# Reading a nanobody interface on janus-A, one substitution at a time

## The target and its site

Our target is sex-regulated protein janus-A from Ditrysia, the large group that holds most moths and butterflies; the chain shown may be one domain of it.

Target sequence: MASAANVPVVDIDPEGVFKYILINLYDKNRSESEPQKVLVRGYKRCNYHSDIFDEVQAKLSPLDCEPLGGGRISHDAENKKIHIYGYSQGYGKADHEITAKLVKEAYPAYTITISDEGLPPPPACPCK

The site we care about brings together distant parts of that chain. Near the start are Ala4, Ala5 and Asn6, then Val7, Pro8, Val9 and Val10, with Pro14 a little further on. Near the end are Glu105 and Ala106, then Tyr107, Pro108, Ala109 and Tyr110. Lys37, His75 and Lys80 add positive or polar character. So the surface is mostly small and greasy, with exposed backbone, some tyrosines and a few charges.

The binder is a nanobody, numbered sequentially along the chain shown.

Starting binder sequence: EVQLVESGGGLVQAGGSLRLSCVASGIDISNLHMAWYRQPPGNERDWVATIIYGLPQYADSVKGRFTVSRDNAKNTLYLQMNSLEPEDTATYYCWDIDNQIWGQGTLVTVSS

The two are predicted to dock like this:
Amino acid sequence: MASAANVPVVDIDPEGVFKYILINLYDKNRSESEPQKVLVRGYKRCNYHSDIFDEVQAKLSPLDCEPLGGGRISHDAENKKIHIYGYSQGYGKADHEITAKLVKEAYPAYTITISDEGLPPPPACPCK
Amino acid sequence: EVQLVESGGGLVQAGGSLRLSCVASGIDISNLHMAWYRQPPGNERDWVATIIYGLPQYADSVKGRFTVSRDNAKNTLYLQMNSLEPEDTATYYCWDIDNQIWGQGTLVTVSS
């Protein structure tokens, strides 16, 4: 049965610097209810934040996905460090404190840091 | 309903081995971040090991002695514990990171 319970919260590349997005995930039967999960997704193979969202939404269909903002992740697996920063032109700046909390739960041995310096929140237009 | 049920705990002499099991029901754990935590008597829960897909991470205190693995066909997470020390005495818990669900725990007592 398709279910948000089978969807990992954090799925990011194991090494490197890449774009990421923060996503609300809803069950297929969602109406006005709260999201089931907040997801972190980031992949070097995706050139744009919208590429990440499109890939995730297609993979998780028919579950509903809503982007909450984006940024970048620097994943240094050798030194067990993750740095979370930046923003998405189209989706805006994600709340990196939320991302850091979720990532820390998935990577308990890591040092997780954030940089909240960035541009003002972007317009509502989701640019590619 | 999602449940995690640990088993395999018991009394063991220092230097011995045990294998803990965590059987999951109500979810498919094959793509989830699963972890082992332990709570020594009178202390807080400490992280032991995490696995996603086939990539384990370990606390420094257990590296080289403990191995986390999973059998997706049985929907079961394992913790192989070798070279046990009295300091490993604790209740061991299975933790589903992605759904925030704890198992009931299984007690491991290591005597000298």

In the starting model, the binder's third loop does much of the work. Asp98 bonds to the backbone of target Val9 and, through its own backbone, to target Lys37. Asn99 bonds to target Ala5 and Lys37, and Gln100 to target Glu105. Leu32, in the first loop, rests against target Asn6 and Pro8. On the framework, Trp47 covers target Pro108 and Ala109, while Lys63 sits uncomfortably near target Lys80, positive beside positive.

Both the structures and the direction of every binding change here are computed predictions, and no experiment has confirmed them.

Each round changes the parent sequence, meaning the best design so far. Every substitution is in the binder. Try guessing each outcome before I give it.

## Round 1: glutamate in place of Leu55

We begin in the second loop, with glutamate in place of Leu55. The leucine has no lasting contact with the target, so a greasy side chain gives way to a negative one at the edge of the interface.

The substitution is predicted to strengthen binding, and Glu55 joins the parent sequence. Yet the new side chain has no lasting target contact either, so the contacts don't explain the gain.

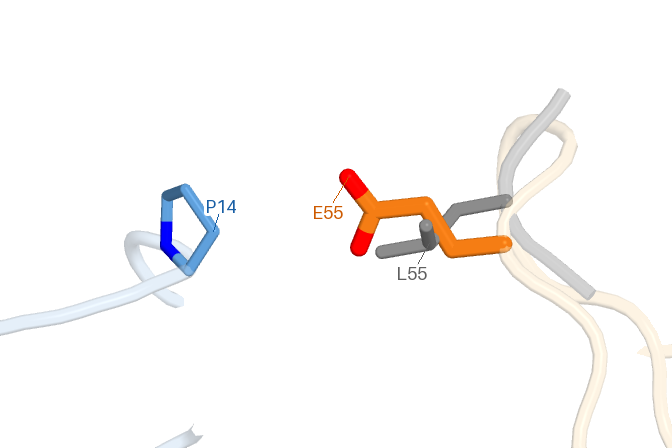
Glutamate in place of Leu55, near target Pro14; the old side chain is gray, the new one orange and the target blue. These views use one predicted model apiece and draw its polar contacts as dashes; a bond that most other predictions lack is treated as absent in the text.

## Round 2: threonine in place of Gly54, lysine in place of Gln100

Two substitutions arrive together. Gly54, in the second loop, has no steady target contact. Gln100, in the third, hydrogen-bonds to target Glu105.

Binding is predicted to strengthen, and both changes carry forward. Thr54 still finds no steady partner, but Lys100 now forms a salt bridge with Glu105. Opposite charges probably suit this spot better than a neutral side chain, though the pair was tested together and the credit can't be divided.

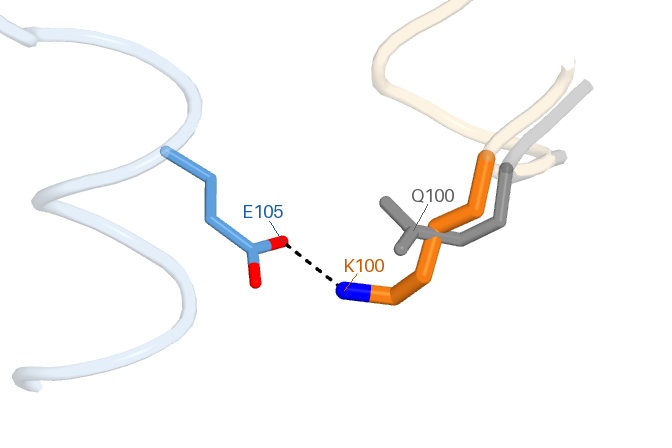
Lysine in place of Gln100, with target Glu105.

## Round 3: asparagine in place of His33, threonine in place of Pro56

His33, in the first loop, hydrogen-bonds to the backbone of target Val10 and lies against Val10 and Ala106. Pro56, in the second loop, touches nothing steadily. They become asparagine and threonine.

This pair, too, is predicted to strengthen binding, and the parent sequence takes both. Asn33 keeps the bond to Val10's backbone but gives up the histidine's packing, while the binder's Ile52 moves against Ala106. Perhaps a smaller polar side chain is enough here, but Thr56, still without a steady contact, came along too.

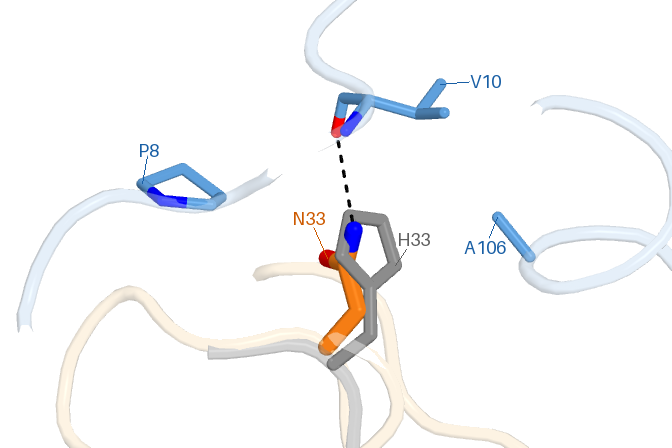
Asparagine in place of His33, with target Pro8, Val10 and Ala106.

## Round 4: proline in place of Tyr53

Now a single substitution: proline in place of Tyr53, in the second loop. The tyrosine is large and aromatic, but it has no steady target contact to lose.

The model predicts stronger binding, and Pro53 is carried forward. Proline itself makes no steady contact; the differences lie around it. Thr50 now meets target Pro108, Thr54 meets Pro14, and Glu55 hydrogen-bonds to Tyr110. In exchange, Leu32 leaves Val7 and Ile97 leaves Ala106. The new neighboring contacts may account for the gain, but how proline brings them about isn't shown.

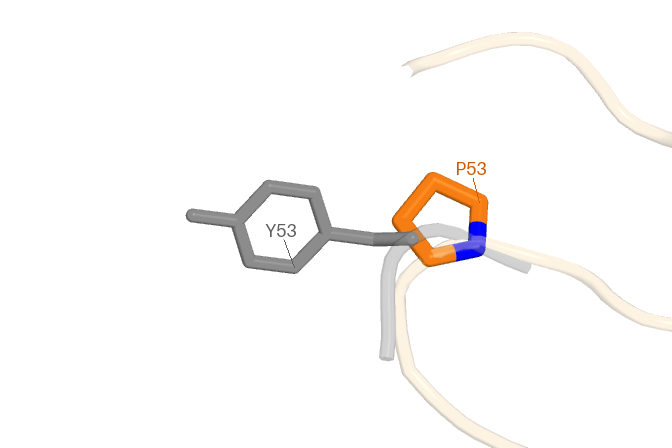
Proline in place of Tyr53; no target residue is close enough to be drawn.

## Round 5: valine in place of Gln57

Gln57 sits at the end of the second loop, and it is busy. Its side chain hydrogen-bonds to the backbone of target Ala106 and Ala109 and lies against Tyr107, Ala109 and Tyr110. Valine takes its place.

Binding is predicted to weaken severely, so Gln57 stays. Valine only grazes Ala109, and Glu55 loses its contacts with Tyr110 as well. The likely reason is polarity: valine's side chain can't form hydrogen bonds, so the exposed backbone loses its partner.

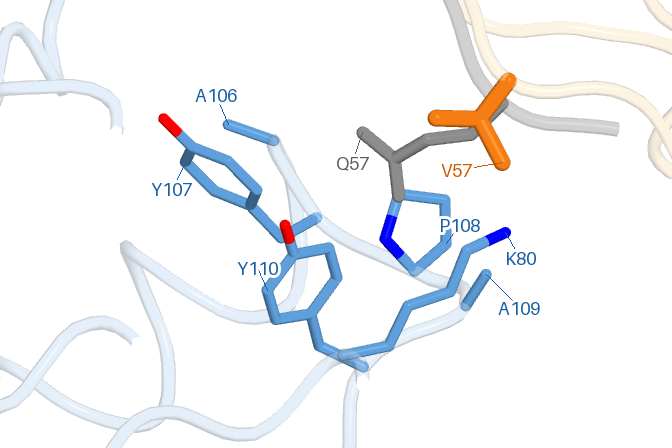
Valine in place of Gln57, with target Ala106, Tyr107, Ala109 and Tyr110 among the residues drawn.

## Round 6: leucine in place of Gln57, asparagine in place of Asp98

Here leucine replaces the same Gln57, while asparagine replaces Asp98 in the third loop. Asp98 rests on target Pro8, bonds to Val9's backbone with its side chain, and bonds to Lys37 through its own backbone.

This combination is predicted to weaken binding by a large margin, and neither change is kept. Leu57 touches Tyr107 but has lost the hydrogen bonds. Asn98 keeps its bond to Val9's backbone, but the one to Lys37 is gone. Leucine's greasy side chain probably fails as valine's did, though this pair can't say how much each change costs.

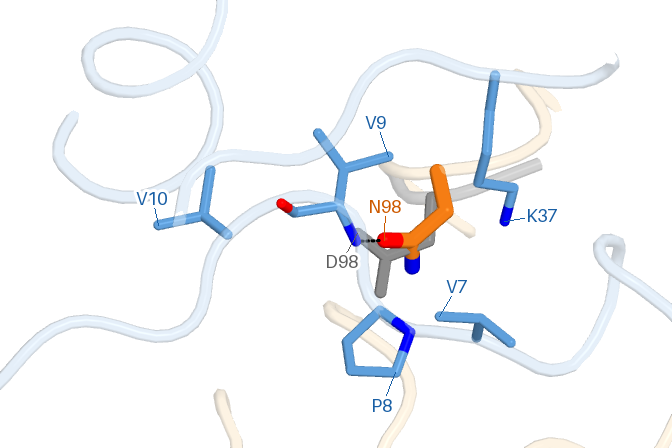
Asparagine in place of Asp98, with target Pro8, Val9 and Lys37 among the residues drawn.

## Round 7: histidine in place of Asn33, glutamine in place of Lys100

This round puts two starting residues back. Asn33 holds the backbone of target Val10, and Lys100 holds Glu105 by a salt bridge.

The reversal is predicted to weaken binding, and the parent sequence stands. His33 keeps the bond to Val10 and regains its packing on Val10 and Ala106, so extra contact doesn't rescue the design. Gln100 falls back to a neutral hydrogen bond with Glu105. The lost charge pairing is a reasonable suspect, but not an isolated one.

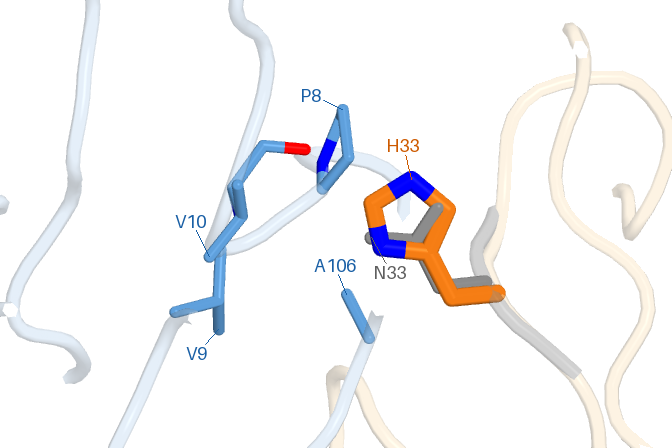
Histidine in place of Asn33, with target Val10 and Ala106 among the residues drawn.

## Round 8: aspartate in place of Leu32, leucine in place of Ile97

Leu32 lies against target Asn6 and Pro8, and Ile97, in the third loop, lies against Glu105. Aspartate replaces the first, leucine the second.

Predicted binding drops sharply, and both changes are dropped. The model can't place this variant reliably, so there are no new contacts to read. Putting a negative charge where a greasy side chain met proline is the likelier problem, since leucine for isoleucine is a mild swap, but they weren't separated.

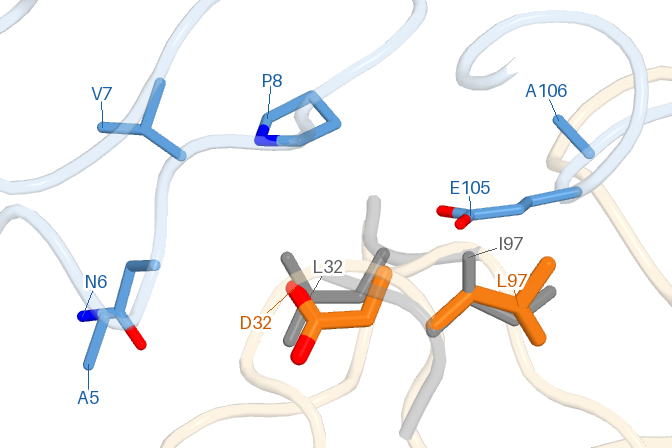
Aspartate in place of Leu32 and leucine in place of Ile97, laid onto the earlier design's pose, with target Asn6, Pro8 and Glu105 among the residues drawn.

## Round 9: glycine in place of Asn31

Asn31, in the first loop, has only a slight contact with target Pro8. Glycine removes its side chain altogether.

Binding is predicted to stay about the same, and Asn31 remains. Gly31 touches Pro8 just as lightly, which fits a side chain that contributes little.

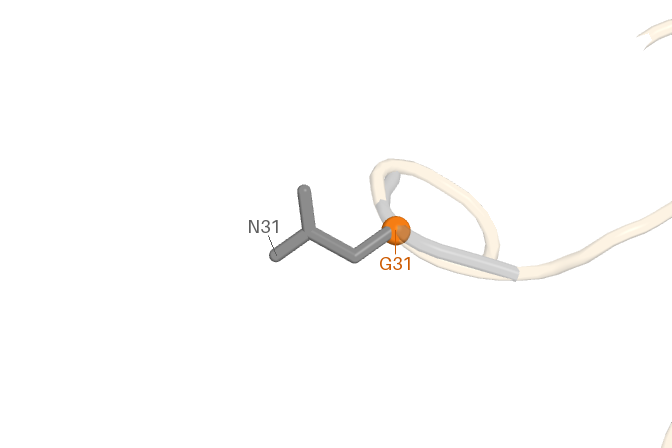
Glycine in place of Asn31; no target residue is close enough to be drawn.

## Round 10: asparagine in place of Asp98

Asp98 returns, this time alone. It has the contacts we met earlier: Pro8, Val9's backbone and Lys37. Asparagine is nearly the same size but carries no charge.

On its own, the substitution is predicted to weaken binding, and Asp98 stays. Asn98 still bonds to Val9's backbone and rests on Pro8 and Val9, but the backbone bond to Lys37 disappears. Elsewhere, Thr50 leaves Pro108 and Ile52 leaves Ala106. Losing a negative charge near a positive lysine probably matters.

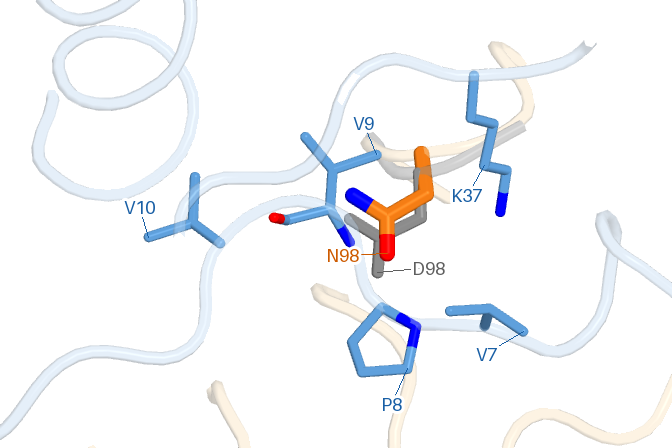
Asparagine in place of Asp98, with target Pro8, Val9, Val10 and Lys37 among the residues drawn.

## Round 11: arginine in place of Asn31

Back to position 31, where asparagine merely brushes target Pro8. Arginine is long and positively charged.

The prediction is no real change in binding, and the parent sequence is kept. Arg31 also just brushes Pro8. Its added size and charge find no steady partner.

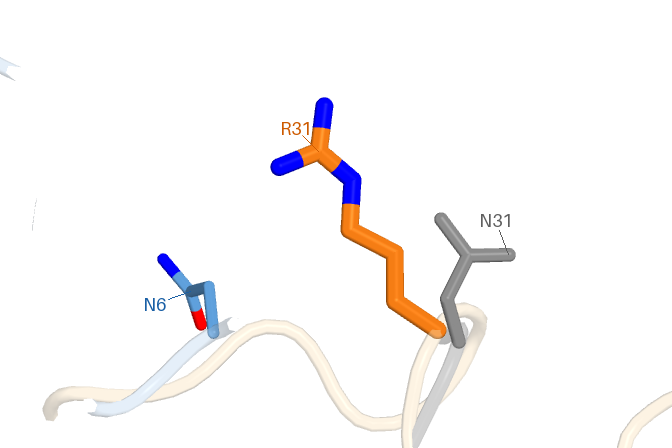
Arginine in place of Asn31, with target Asn6.

## Round 12: serine in place of Ile27, glutamate in place of Asn31

Ile27, in the first loop, sits against target Ala5; Asn31 has its faint touch on Pro8. Serine and glutamate replace them.

Together they are predicted to leave binding roughly where it was, and neither is adopted. Ser27 still meets Ala5, and Glu31 gains a salt bridge with target Lys59. A new charge pair brings no visible benefit here, and the contacts don't say why.

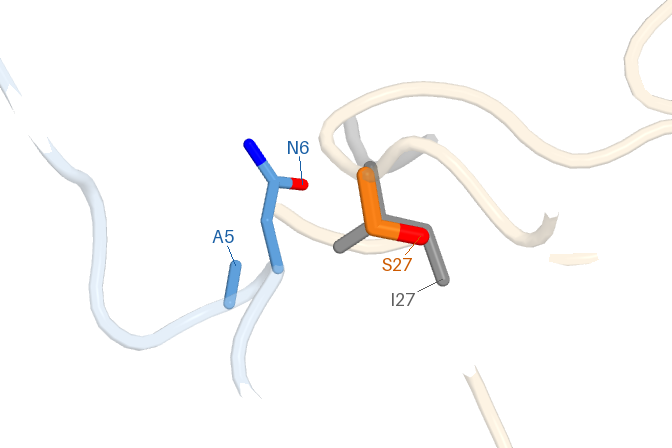
Serine in place of Ile27, with target Ala5 and Asn6.

## Round 13: asparagine in place of Glu55

Glu55 now hydrogen-bonds to target Tyr110 and rests against it. Asparagine is shorter and neutral.

Predicted binding is about level with the parent sequence, which keeps its glutamate. Asn55 has just a light touch on Tyr107 and Tyr110. The bond to Tyr110 therefore seems dispensable, perhaps because a polar side chain of either kind suits this edge.

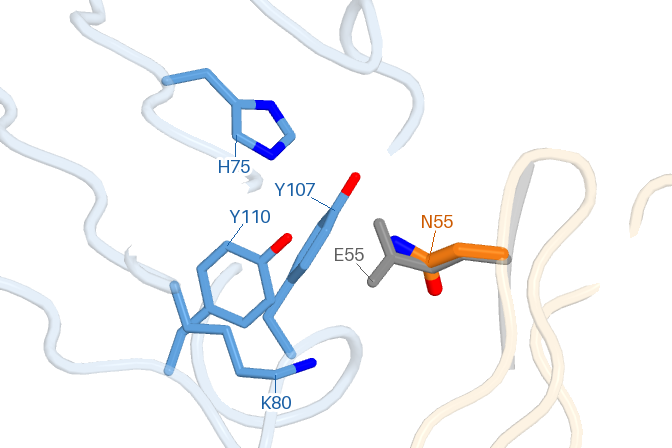
Asparagine in place of Glu55, with target Tyr107 and Tyr110 among the residues drawn.

## Round 14: glutamate in place of Thr50, glutamate in place of Asp98

Thr50, in the second loop, rests on target Pro108. Asp98 has its familiar contacts with Pro8, Val9 and Lys37. Both become glutamate.

The pair is predicted to weaken binding drastically, and neither is kept. With no trustworthy placement, new contacts can't be described. Glu98 keeps the negative charge but is longer, so size may matter there; equally, a charge at position 50 may sit badly against proline.

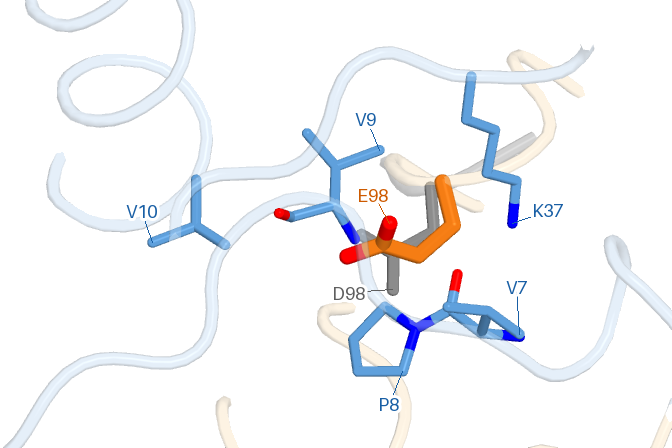
Glutamate in place of Asp98, laid onto the earlier design's pose, with target Pro8, Val9 and Lys37 among the residues drawn.

## Round 15: phenylalanine in place of Ile27

Ile27 rests on target Ala5. Phenylalanine is larger and aromatic.

The substitution is predicted to make little difference to binding, and Ile27 stays. Phe27 grazes Ala5 and Asn6, while Leu32 picks up Val7. This position appears tolerant of size.

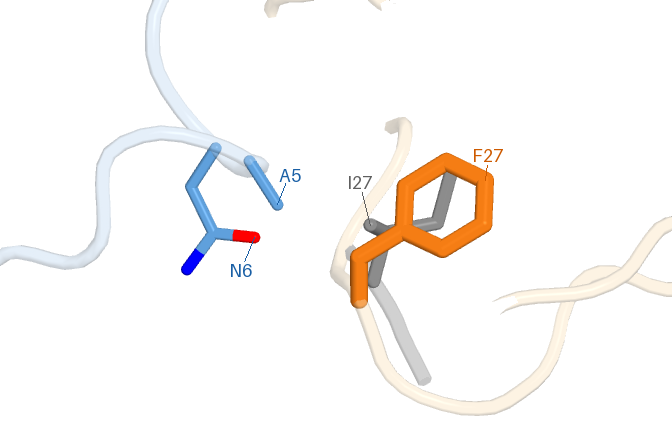
Phenylalanine in place of Ile27, with target Ala5 and Asn6.

## Round 16: isoleucine in place of Thr50, leucine in place of Gln57

Thr50 touches target Pro108, and Gln57 holds the backbone of Ala106 and Ala109. Both give way to greasier side chains.

Much weaker binding is predicted, and the parent sequence is unchanged. The model offers no dependable pose. Losing glutamine's hydrogen bonds is again the likely cost; what isoleucine adds to it is unknown.

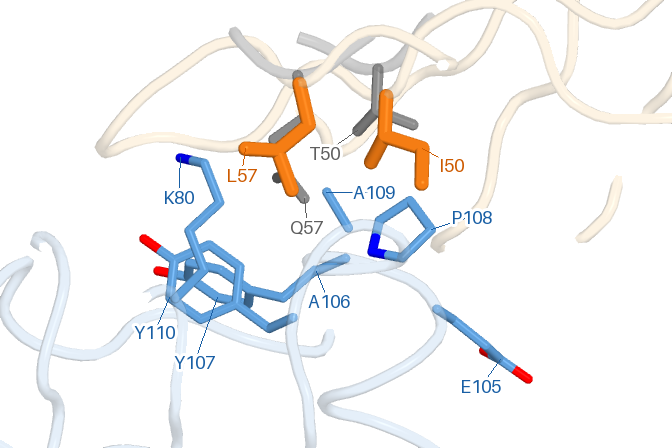
Leucine in place of Gln57 and isoleucine in place of Thr50, laid onto the earlier design's pose, with target Ala106, Pro108 and Ala109 among the residues drawn.

## Round 17: phenylalanine in place of Leu32 and of Glu55

Leu32 rests on target Asn6 and Pro8; Glu55 bonds to Tyr110. Phenylalanine replaces both.

The double substitution is predicted to weaken binding heavily, and it is set aside. Phe32 meets Asn6 and Val7 but leaves Pro8. Phe55 lies against Tyr107 and Tyr110, while Gln57 loses Tyr110. Aromatic contact doesn't compensate, and the larger ring at position 32 may fit poorly, though the pair leaves that open.

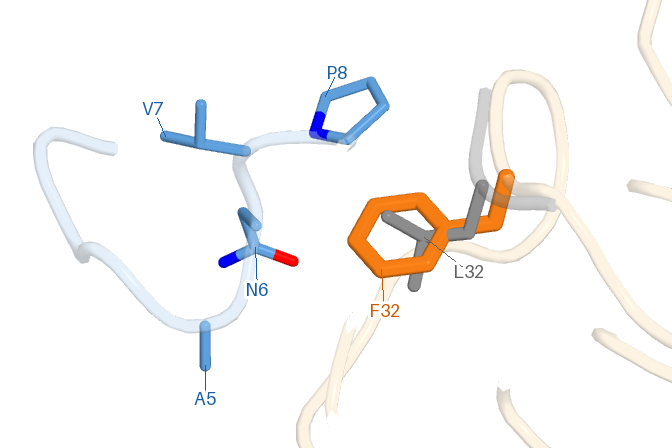
Phenylalanine in place of Leu32, with target Asn6, Val7 and Pro8 among the residues drawn.

## The best design

The best design is the parent sequence as it stood after proline replaced Tyr53. It carries Asn33, Pro53, Thr54, Glu55, Thr56 and Lys100, and it is predicted to bind far more strongly than the start.

Final binder sequence: EVQLVESGGGLVQAGGSLRLSCVASGIDISNLNMAWYRQPPGNERDWVATIIPTETQYADSVKGRFTVSRDNAKNTLYLQMNSLEPEDTATYYCWDIDNKIWGQGTLVTVSS

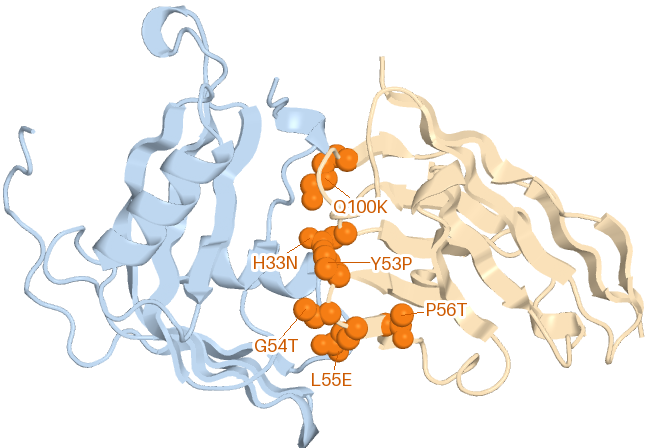
The whole final complex, target pale blue and binder pale orange, with the side chains that differ from the start as orange spheres.

## What this target wants from a binder

The predictions favor a polar, hydrogen-bonding side chain at position 57, facing the exposed backbone of target Ala106 and Ala109. Valine alone is predicted to be very costly there, and leucine fares badly in both of its pairings.

At position 98 they favor aspartate, beside target Val9 and Lys37. Asparagine alone is predicted to be worse, and glutamate fails in company with another change, so both charge and length may count.

At position 100, a positive side chain facing target Glu105 looks favorable, and at 33 a small polar one that reaches Val10's backbone. Neither was isolated.

Leucine at 32, against Asn6 and Pro8, and threonine at 50, against Pro108, are the safer choices, since every replacement tried was predicted to be much worse, though always alongside a second change. In the second loop, proline at 53 is favored over tyrosine, and a polar residue at 55 over leucine.

Positions 27 and 31 look forgiving, so they are poor places to seek gains. Above all, avoid trading hydrogen bonds to the target's backbone for greasy bulk, and don't assume that more contact means stronger predicted binding.